Mutating an antibody Fv against a DUF6916 domain protein

The target is a DUF6916 domain-containing protein from Azospirillaceae.

Target sequence: MLDIVTRDMFFPHLDKKWVLEDGGGGYLELTLVKADPMHRTKIALVQRMPFLLIFRGPSDKIANEGTYNLSHPIVGTIEGVNVVPTMDLMDPDYPGARYYQVIFC

Starting Fv, numbered sequentially along each chain: VH: QVKLQQSGAEFVKAGASVKLSCKTSGYTYTTIYIHWVKQSPGQGLEWIGEIVLSSGKTNYNQKFKGKATLTVDKSSSTAYMHLNSLTSEDSAVYYCTSTSAVWSSWGQGTTVTVSS VL: DIELTQSPLSLPVSLGDQASISCTSSQSSESGNFNPRMHWYLQKPGQSPKLLIYTTSNLASGVPDRFSGSGSGTDFTLKISRVEAADLGIYFCSQYSNGVLTFGGGTKLEIK

Modelled complex:
């Protein structure tokens, strides 16, 4: 399932609301702010171009590093996504926001 | 959109078994969890269990363990629910549904009528 | 083991009235830093449930903005600012928690 996920599934939904779902029935709303390709010229065995997603989350809630379901009303639900907290992008319009990265290799 | 198409009405005698189907379509890469839900006449919605379409992994409401068995056929993208040892209390509309935090799709329901 | 209690069980209205339906969860699902999710469905006679509101306050596609949802912790509310004939039916709240899908008992919205 994760091996068929491509950057083009996300790119049309930049600046749109996405949701992380934990295993307990909880959710966390995020905004997709980056969907960038990651070029790897050395690795010929990769079946998919690697890419990076960055999500912006609320300042008052924290998703710890872990595995989540990532959902969008149009794209659907992608199970088993590894989500890692990352550096603040320092956007003045979103002071104190928390950021998360997802890498597809 | 995920679409769910359920099998037709069932008229069966008490003590028999029935196997209901829920065919899924309209998705490419979405993980599909199929929940089965019972609605008795004039009553609310009762969760029976869930099955993951890709793996066949199940989770049951304890009340329905021994009554319901959930299976999948990955090649046809179809989930099944087998109900055994039917009684009049099993007469209901049975729904399959797939839902997440941000979307939900329901089948049209299958009516099961159990006669003595 | 979550139970959802809806109130009222029956809500008679005139067309154009405001309507408010409540759903109370027996336990908060704010585990860690994640928000509890609550879905609202409308079931019309002879039809399957249809999603109106997902994750407490988000309108499903095609649902008019006279519907709204709110809530936190254990208490959740669905509101209709001006009831239309198409809004009549039975409303259910629903929550997925710890591998279990739970439904409220339903609220019948009907003409006085």
């Amino acid at each position: 399932m994760l091996d068929i996920v491509t950057r083009d599934m996300f790119f049309p939904h930049l600046d749109k609301k996405w949701v992380l779902e934990d295993g307990g029935g909880g959710y966390l709303e995020l905004t997709l702010v980056k969907a960038d390709p990651m070029h790897r010229t050395k690795i010929a065995l990769v079946q998919r171009m690697p890419f990076l997603l960055i999500f912006r989350g609320p300042s008052d809630k924290i998703a710890n590093e872990g595995t989540y379901n990532l959902s969008h009303p149009i794209v659907g639900t992608i199970e088993g996504v590894n989500v890692v907290p990352t550096m603040d992008l320092m956007d003045p319009d979103y002071p104190g926001a928390r950021y998360y990265q997802v890498i597809f290799c | 959109q995920v679409k769910l198409q359920q099998s037709g009405a069932e008229f069966v005698k008490a003590g028999a078994s029935v196997k209901l189907s829920c065919k899924t379509s309209g998705y490419t890469y979405t993980t599909i969890y199929i929940h089965w839900v019972k609605q008795s006449p004039g009553q609310g919605l009762e969760w029976i269990g869930e099955i993951v379409l890709s793996s066949g992994k199940t989770n049951y409401n304890q009340k329905f363990k021994g009554k319901a068995t959930l299976t999948v056929d990955k090649s046809s993208s179809t989930a099944y629910m087998h109900l055994n040892s039917l009684t009049s209390e099993d007469s209901a509309v049975y729904y399959c549904t797939s839902t997440s935090a941000v979307w939900s799709s329901w089948g049209q329901g299958t009516t099961v009528t159990v006669s003595s | 083991d979550i139970e959802l209690t809806q109130s009222p069980l029956s809500l008679p209205v005139s067309l154009g009235d405001q309507a408010s339906i409540s759903c109370t969860s027996s336990q908060s699902s704010e585990s860690g830093n994640f928000n509890p999710r609550m879905h609202w469905y409308l079931q019309k006679p002879g039809q399957s449930p249809k999603l109106l509101i997902y994750t407490t306050s988000n309108l499903a596609s095609g649902v008019p903005d006279r519907f709204s949802g709110s809530g936190s912790g254990t208490d959740f509310t669905l509101k209709i600012s001006r009831v239309e004939a198409a809004d009549l039916g039975i409303y259910f709240c629903s929550q997925y928690s710890n591998g279990v899908l739970t439904f409220g008992g339903g609220t019948k919205l009907e003409i006085k």

All structures and outcomes here were computed, so every ranking reflects a predicted interface and no affinity was measured.

The first mutant was L:N35S/L:R37I, both in CDR-L1 (H: and L: mark the antibody's heavy and light chains, and unprefixed residues are the target's). L:N35 lay against Y27 and paired with its backbone, while L:R37 formed a salt bridge with E21 and leaned on G25 and Y27. Computed binding went up, and this became the parent. The serine kept the Y27 contacts and added a hydrogen bond to K61. The isoleucine gave up the salt bridge but gained a backbone hydrogen bond with G25. Close backbone pairing may be worth more here than an exposed charge pair.

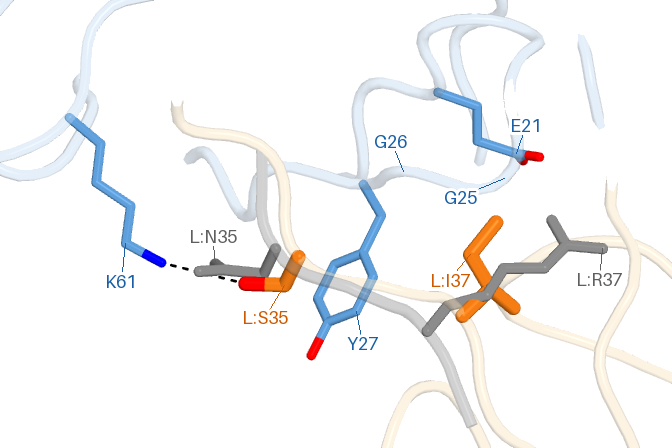
L:N35S/L:R37I near E21, G25, G26, Y27 and K61, with old side chains gray, new ones orange and target residues blue. Only one of the repeated predictions is pictured each time, with dashes for its possible hydrogen bonds; the text counts only contacts that most of the models share.

Next came H:T31G/L:S31R/L:I37D. H:T31 rested on E79, L:S31 had no lasting contact, and L:I37 sat against G25 and Y27. The mutant ranked far lower and was dropped. The model could not place it reliably, so there were no new contacts to read. An aspartate beside the Y27 ring and the acidic E21 is a plausible culprit, though either other mutation could have contributed.

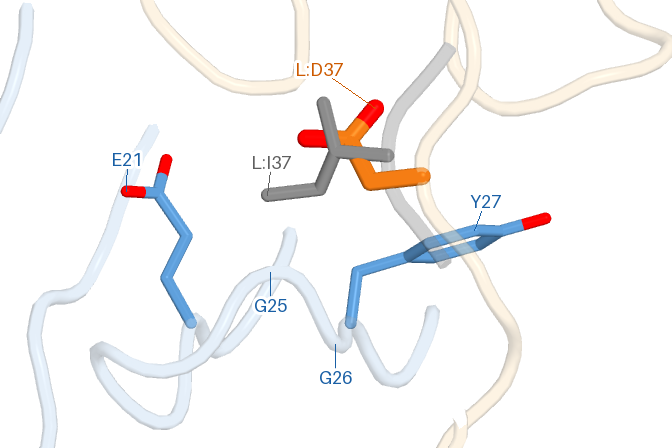
L:I37D with E21, G25, G26 and Y27.

In H:T31I/L:S29V/L:G99N, only the threonine, in CDR-H1, had been touching the target, at E79. The combination was predicted to be advantageous and replaced the parent. H:I31 met T77 and E79 and paired with the T77 backbone, while L:N99 in CDR-L3 hydrogen-bonded to the backbones of G23 and G24. L:V29 made no contact, and the bond from L:S35 to K61 disappeared. Glycines leave a loop's backbone accessible, which probably suited the asparagine.

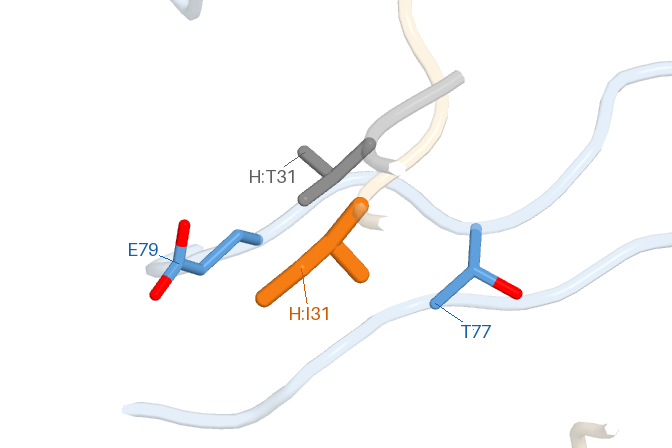
H:T31I with T77 and E79.

H:T99L/L:P36S changed a CDR-H3 residue with no regular contact and a CDR-L1 proline that only grazed G25 and Y27. It ranked higher and was carried forward. Neither new side chain touched more than the old one. H:A101 reached Y27, but H:I31 lost T77 and H:V102 lost S71. The contacts don't explain the gain, which may have come from loop shape.

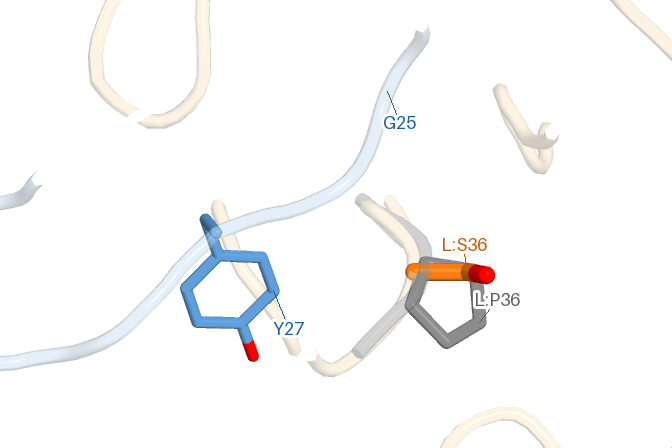
L:P36S with G25 and Y27.

L:M38F/L:T56I altered two residues, in CDR-L1 and CDR-L2, that did not engage the target. Computed binding rose, making this the new parent. L:F38 stayed out of the interface, L:I56 brushed Y27, and L:F34 picked up contact with L20. Larger hydrophobic residues may have braced the binding loops from behind.

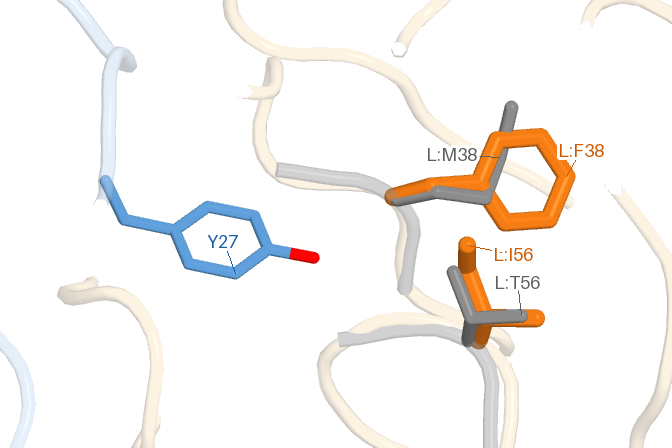
L:T56I/L:M38F with Y27.

H:Y29V/H:Y33G/H:V102M involved established contacts. H:Y29 covered I4, M9 and I78, H:Y33 lay on G23 and hydrogen-bonded to its backbone, and H:V102 sat among V19, S71, H72 and P73. This ranked worse and was set aside. The methionine kept the valine's partners, but H:V29 reached only I78 and H:G33 touched nothing. H:A101 also lost V19 and H:W103 its bond to T77. A new bond from L:Y96 to G23 apparently could not make up for uncovering the hydrophobic helical residues I4 and M9.

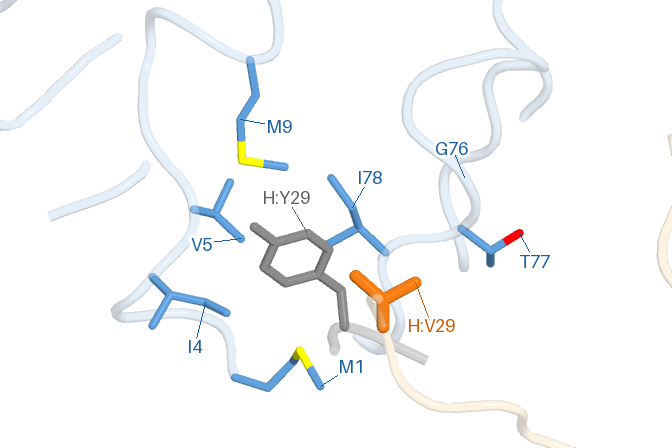
H:Y29V with nearby target residues including I4, M9 and I78.

For H:I31H/L:N33L, the isoleucine had by now no persistent contact, whereas L:N33 rested on I62 and hydrogen-bonded to its backbone. Computed binding went down, so the parent stayed. The histidine gained contacts with M1 and E79, including a backbone hydrogen bond, but the leucine only skimmed K61 and I62, and L:F34 lost L20. Leucine has no polar group to replace the amide, which likely mattered.

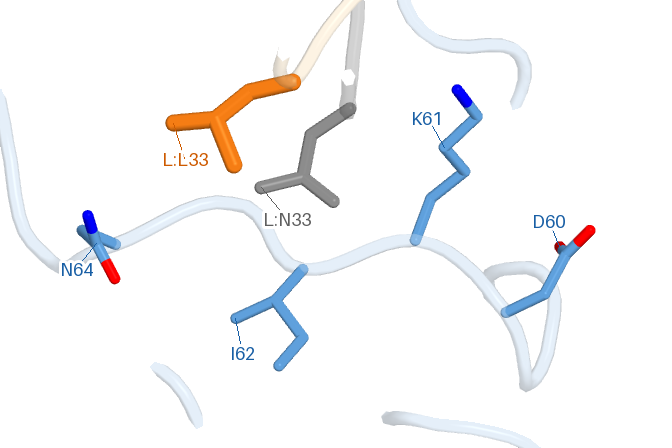
L:N33L with D60, K61, I62 and N64.

L:F34L/L:S36I also fell in CDR-L1. L:F34 nestled among L20, D22, G26, Y27, L28, A63 and Y68, while L:S36 was at the fringe of G25 and Y27. The pair was predicted to be damaging and was not kept. L:I36 remained peripheral, L:L34 no longer reached L20, A63 or Y68, and the hydrogen bonds from L:G32 to K61 and L:N33 to I62 vanished. Leucine probably underfilled a pocket that suits an aromatic ring.

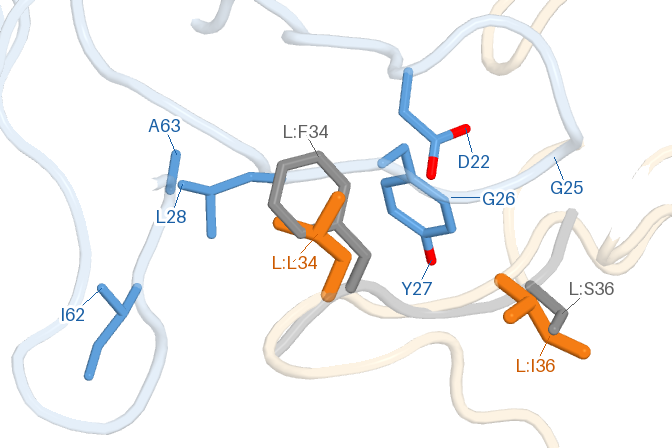
L:F34L/L:S36I with D22, G25, G26, Y27, L28, I62 and A63.

H:A101I/L:S35V enlarged two small residues. H:A101 touched V19, E21 and Y27, with a backbone hydrogen bond to E21, and L:S35 paired with Y27. The mutant ranked much worse and was discarded. Both new residues kept those contacts, but their neighbors suffered: H:V102 lost V19, L:F34 lost L20, and L:N33 lost its bond to I62. Beta-branched side chains so close to the target's strands may have nudged the loops out of position.

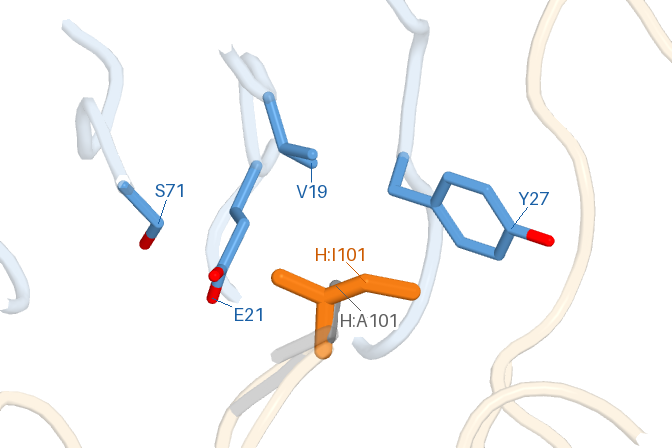
H:A101I with V19, E21, Y27 and S71.

H:I31T/L:S35N restored two starting residues, replacing an isoleucine that was off the target and the serine paired with Y27. The changes were predicted to be tolerated, with about the same rank, and the parent was retained. H:T31 hydrogen-bonded to E79, L:N35 kept the Y27 pairing, and L:N33 gained a bond to K61, while L:N99 lost its bond to G23 and L:F34 lost L20. This suggests that H:T31I and L:N35S were not essential to the earlier gains, although opposing effects could have cancelled.

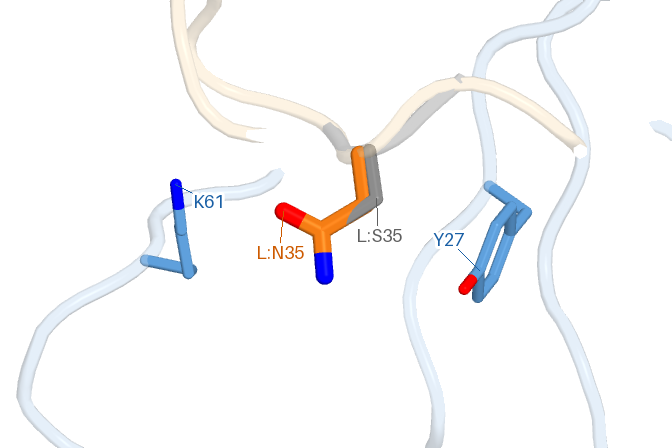
L:S35N with Y27 and K61.

In H:S100T/L:E30Q/L:N99A, H:S100 had been lightly touching E21, S71 and T77, L:E30 grazing K61, and L:N99 bonding to G23 and G24. Computed binding fell and the mutant was left behind. The threonine pressed against T77, and H:W103 lost its hydrogen bond there, perhaps through crowding. L:Q30 made no contact, L:A99 kept only the backbone bond with G24, and L:F34 lost L20. Several small losses probably added up.

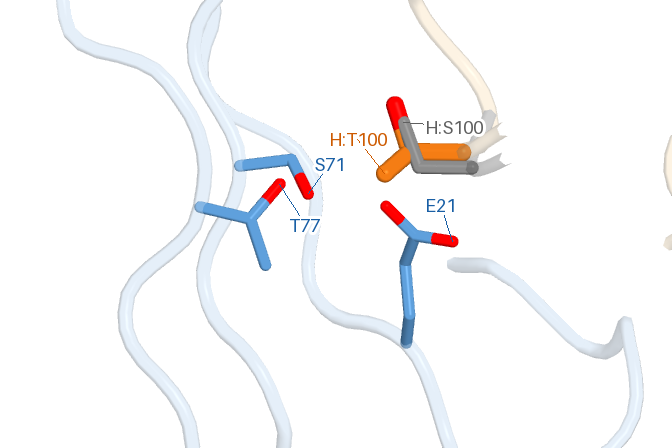
H:S100T with E21, S71 and T77.

L:Y96R/L:N99G changed CDR-L3, where the tyrosine lay over G24 and G25 and the asparagine bonded to G23 and G24. It ranked lower than the parent, which stayed. The arginine kept the tyrosine's contacts and took over hydrogen bonding to G23, while the glycine held the G24 backbone bond. With so little lost, the contacts say little about the cause, though both replacements are more flexible.

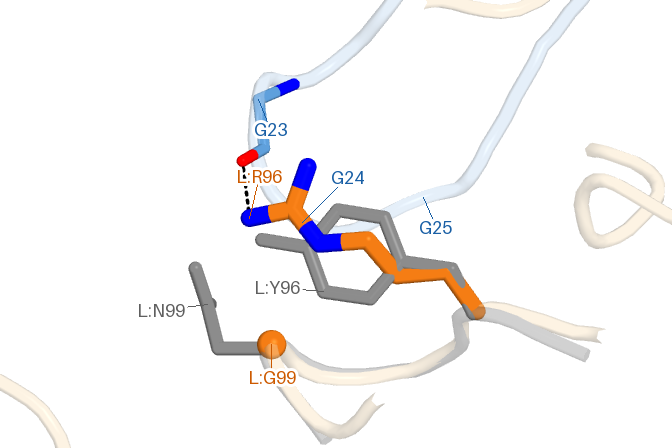
L:Y96R/L:N99G with G23, G24 and G25.

H:S100H/L:T55I/L:Y96T replaced the serine near E21, S71 and T77, a CDR-L2 threonine against Y27, and that same tyrosine. This was predicted to be damaging and was not adopted. The histidine leaned on T77 and the isoleucine added V19, but L:T96 lost G24, H:A101 lost Y27 and L:F34 lost L20. As with the arginine, the result would fit a preference for a flat ring over the glycines, though neither mutant tested that alone.

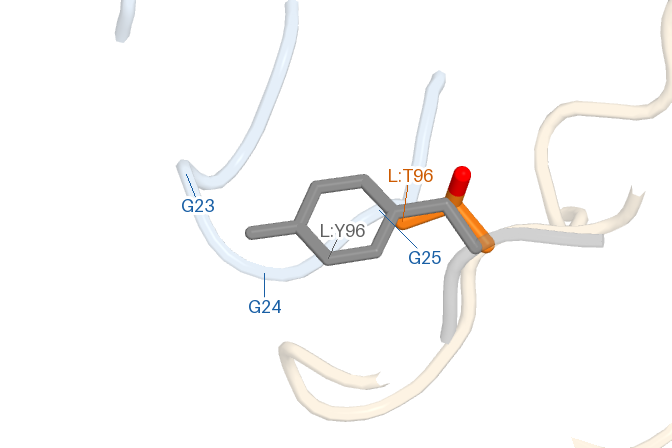
L:Y96T with G23, G24 and G25.

L:G32R/L:S35G removed one CDR-L1 glycine and introduced another. L:G32 had made a backbone hydrogen bond to K61, and L:S35 lay along Y27. Computed binding dropped sharply, leaving the parent in place. The arginine lost the bond and hardly met K61, L:G35 kept the backbone pairing but no longer nestled against Y27, and L:F34 lost L20. A positive charge beside a lysine, or the shifted flexibility of the loop, could be responsible.

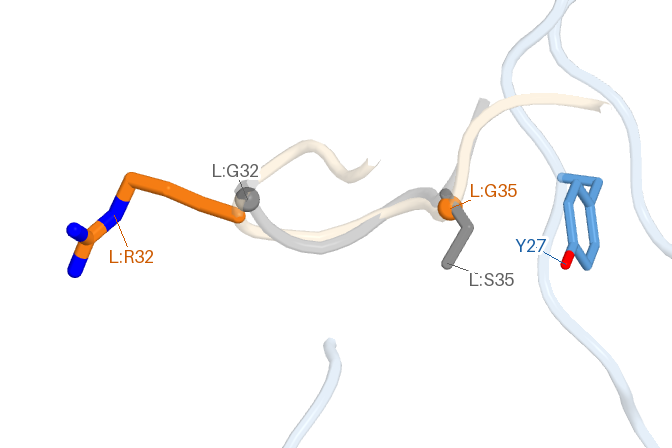
L:S35G/L:G32R with Y27.

With H:T28L/H:S100K, the outgoing residues were a threonine touching I4 and the serine loosely bordered by E21, S71 and T77. The mutant ranked far worse and was rejected. The leucine still touched I4, while the lysine contacted E21 and T77 and formed a salt bridge with E79. H:T30 gained E79, and L:N99 lost its bond to G23. These contacts hardly account for so large a fall. However, every larger residue tried at H:100 came in a lower-ranked mutant, so space may be tight there.

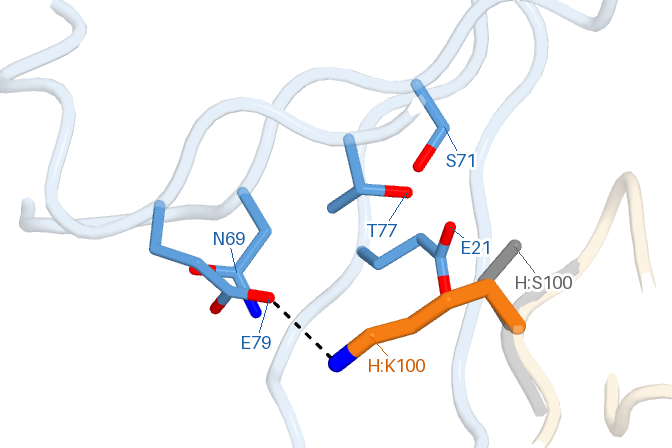
H:S100K with E21, N69, S71, T77 and E79.

H:V52I/L:E30D/L:V100I swapped two valines that made no regular contact and the glutamate at the edge of K61. Computed binding was essentially unchanged, and the parent was kept. The isoleucines stayed off the target and the aspartate still brushed K61. L:N99 settled against G24, while L:G32 lost its K61 bond and L:F34 lost L20, so neither contact seems decisive by itself.

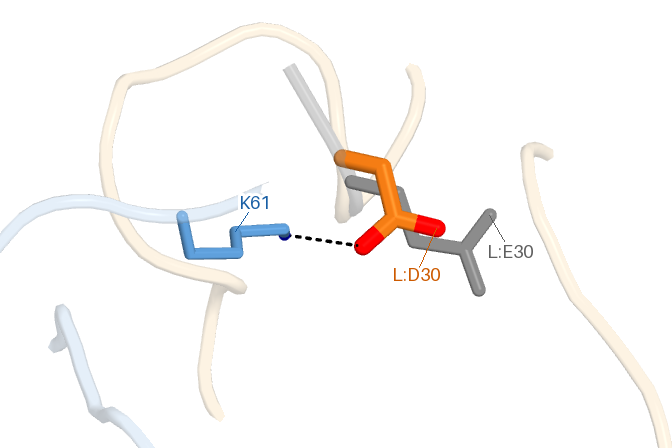
L:E30D with K61.

The best design overall was the parent produced by L:M38F/L:T56I. It carried H:T31I/H:T99L and L:S29V/L:N35S/L:P36S/L:R37I/L:M38F/L:T56I/L:G99N, ranked far better than the start, and had a confidently predicted interface.

Final Fv: VH: QVKLQQSGAEFVKAGASVKLSCKTSGYTYTIIYIHWVKQSPGQGLEWIGEIVLSSGKTNYNQKFKGKATLTVDKSSSTAYMHLNSLTSEDSAVYYCTSLSAVWSSWGQGTTVTVSS VL: DIELTQSPLSLPVSLGDQASISCTSSQSVESGNFSSIFHWYLQKPGQSPKLLIYTISNLASGVPDRFSGSGSGTDFTLKISRVEAADLGIYFCSQYSNNVLTFGGGTKLEIK

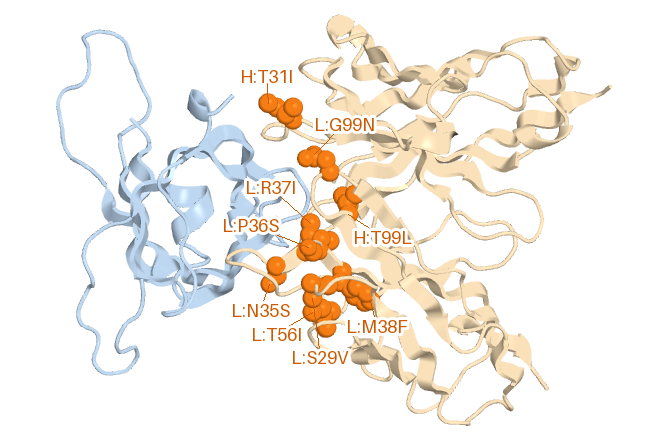
The final complex, with the target pale blue, the Fv pale orange and side chains that differ from the start as orange spheres.

The predictions favor a binder that grips the backbone of the target's G23 to Y27 stretch, here through L:S35, L:I37, L:N98 and L:N99. That goes with a small polar residue at L:35 (serine or asparagine), a hydrophobic one at L:37 and an amide at L:99. They also favor aromatic rings at L:34 in the pocket by L28, A63 and Y68, at H:29 over I4 and M9, and at H:33 and L:96 against the glycine loop. Glycine at L:32 and asparagine at L:33 suit the K61 and I62 loop. In CDR-H3, small residues at H:100 and H:101 appear to leave room for H:V102 to sit by V19 and P73 and for H:W103 to bond to T77.

The changes to avoid, by these predictions, are shrinking those rings, adding bulk at H:100 or H:101, putting valine or glycine at L:35, and introducing charge at L:32 or L:37. Salt bridges to E21 or E79 were no guarantee of better computed binding. Since every mutant combined mutations, these preferences remain inferences about individual positions.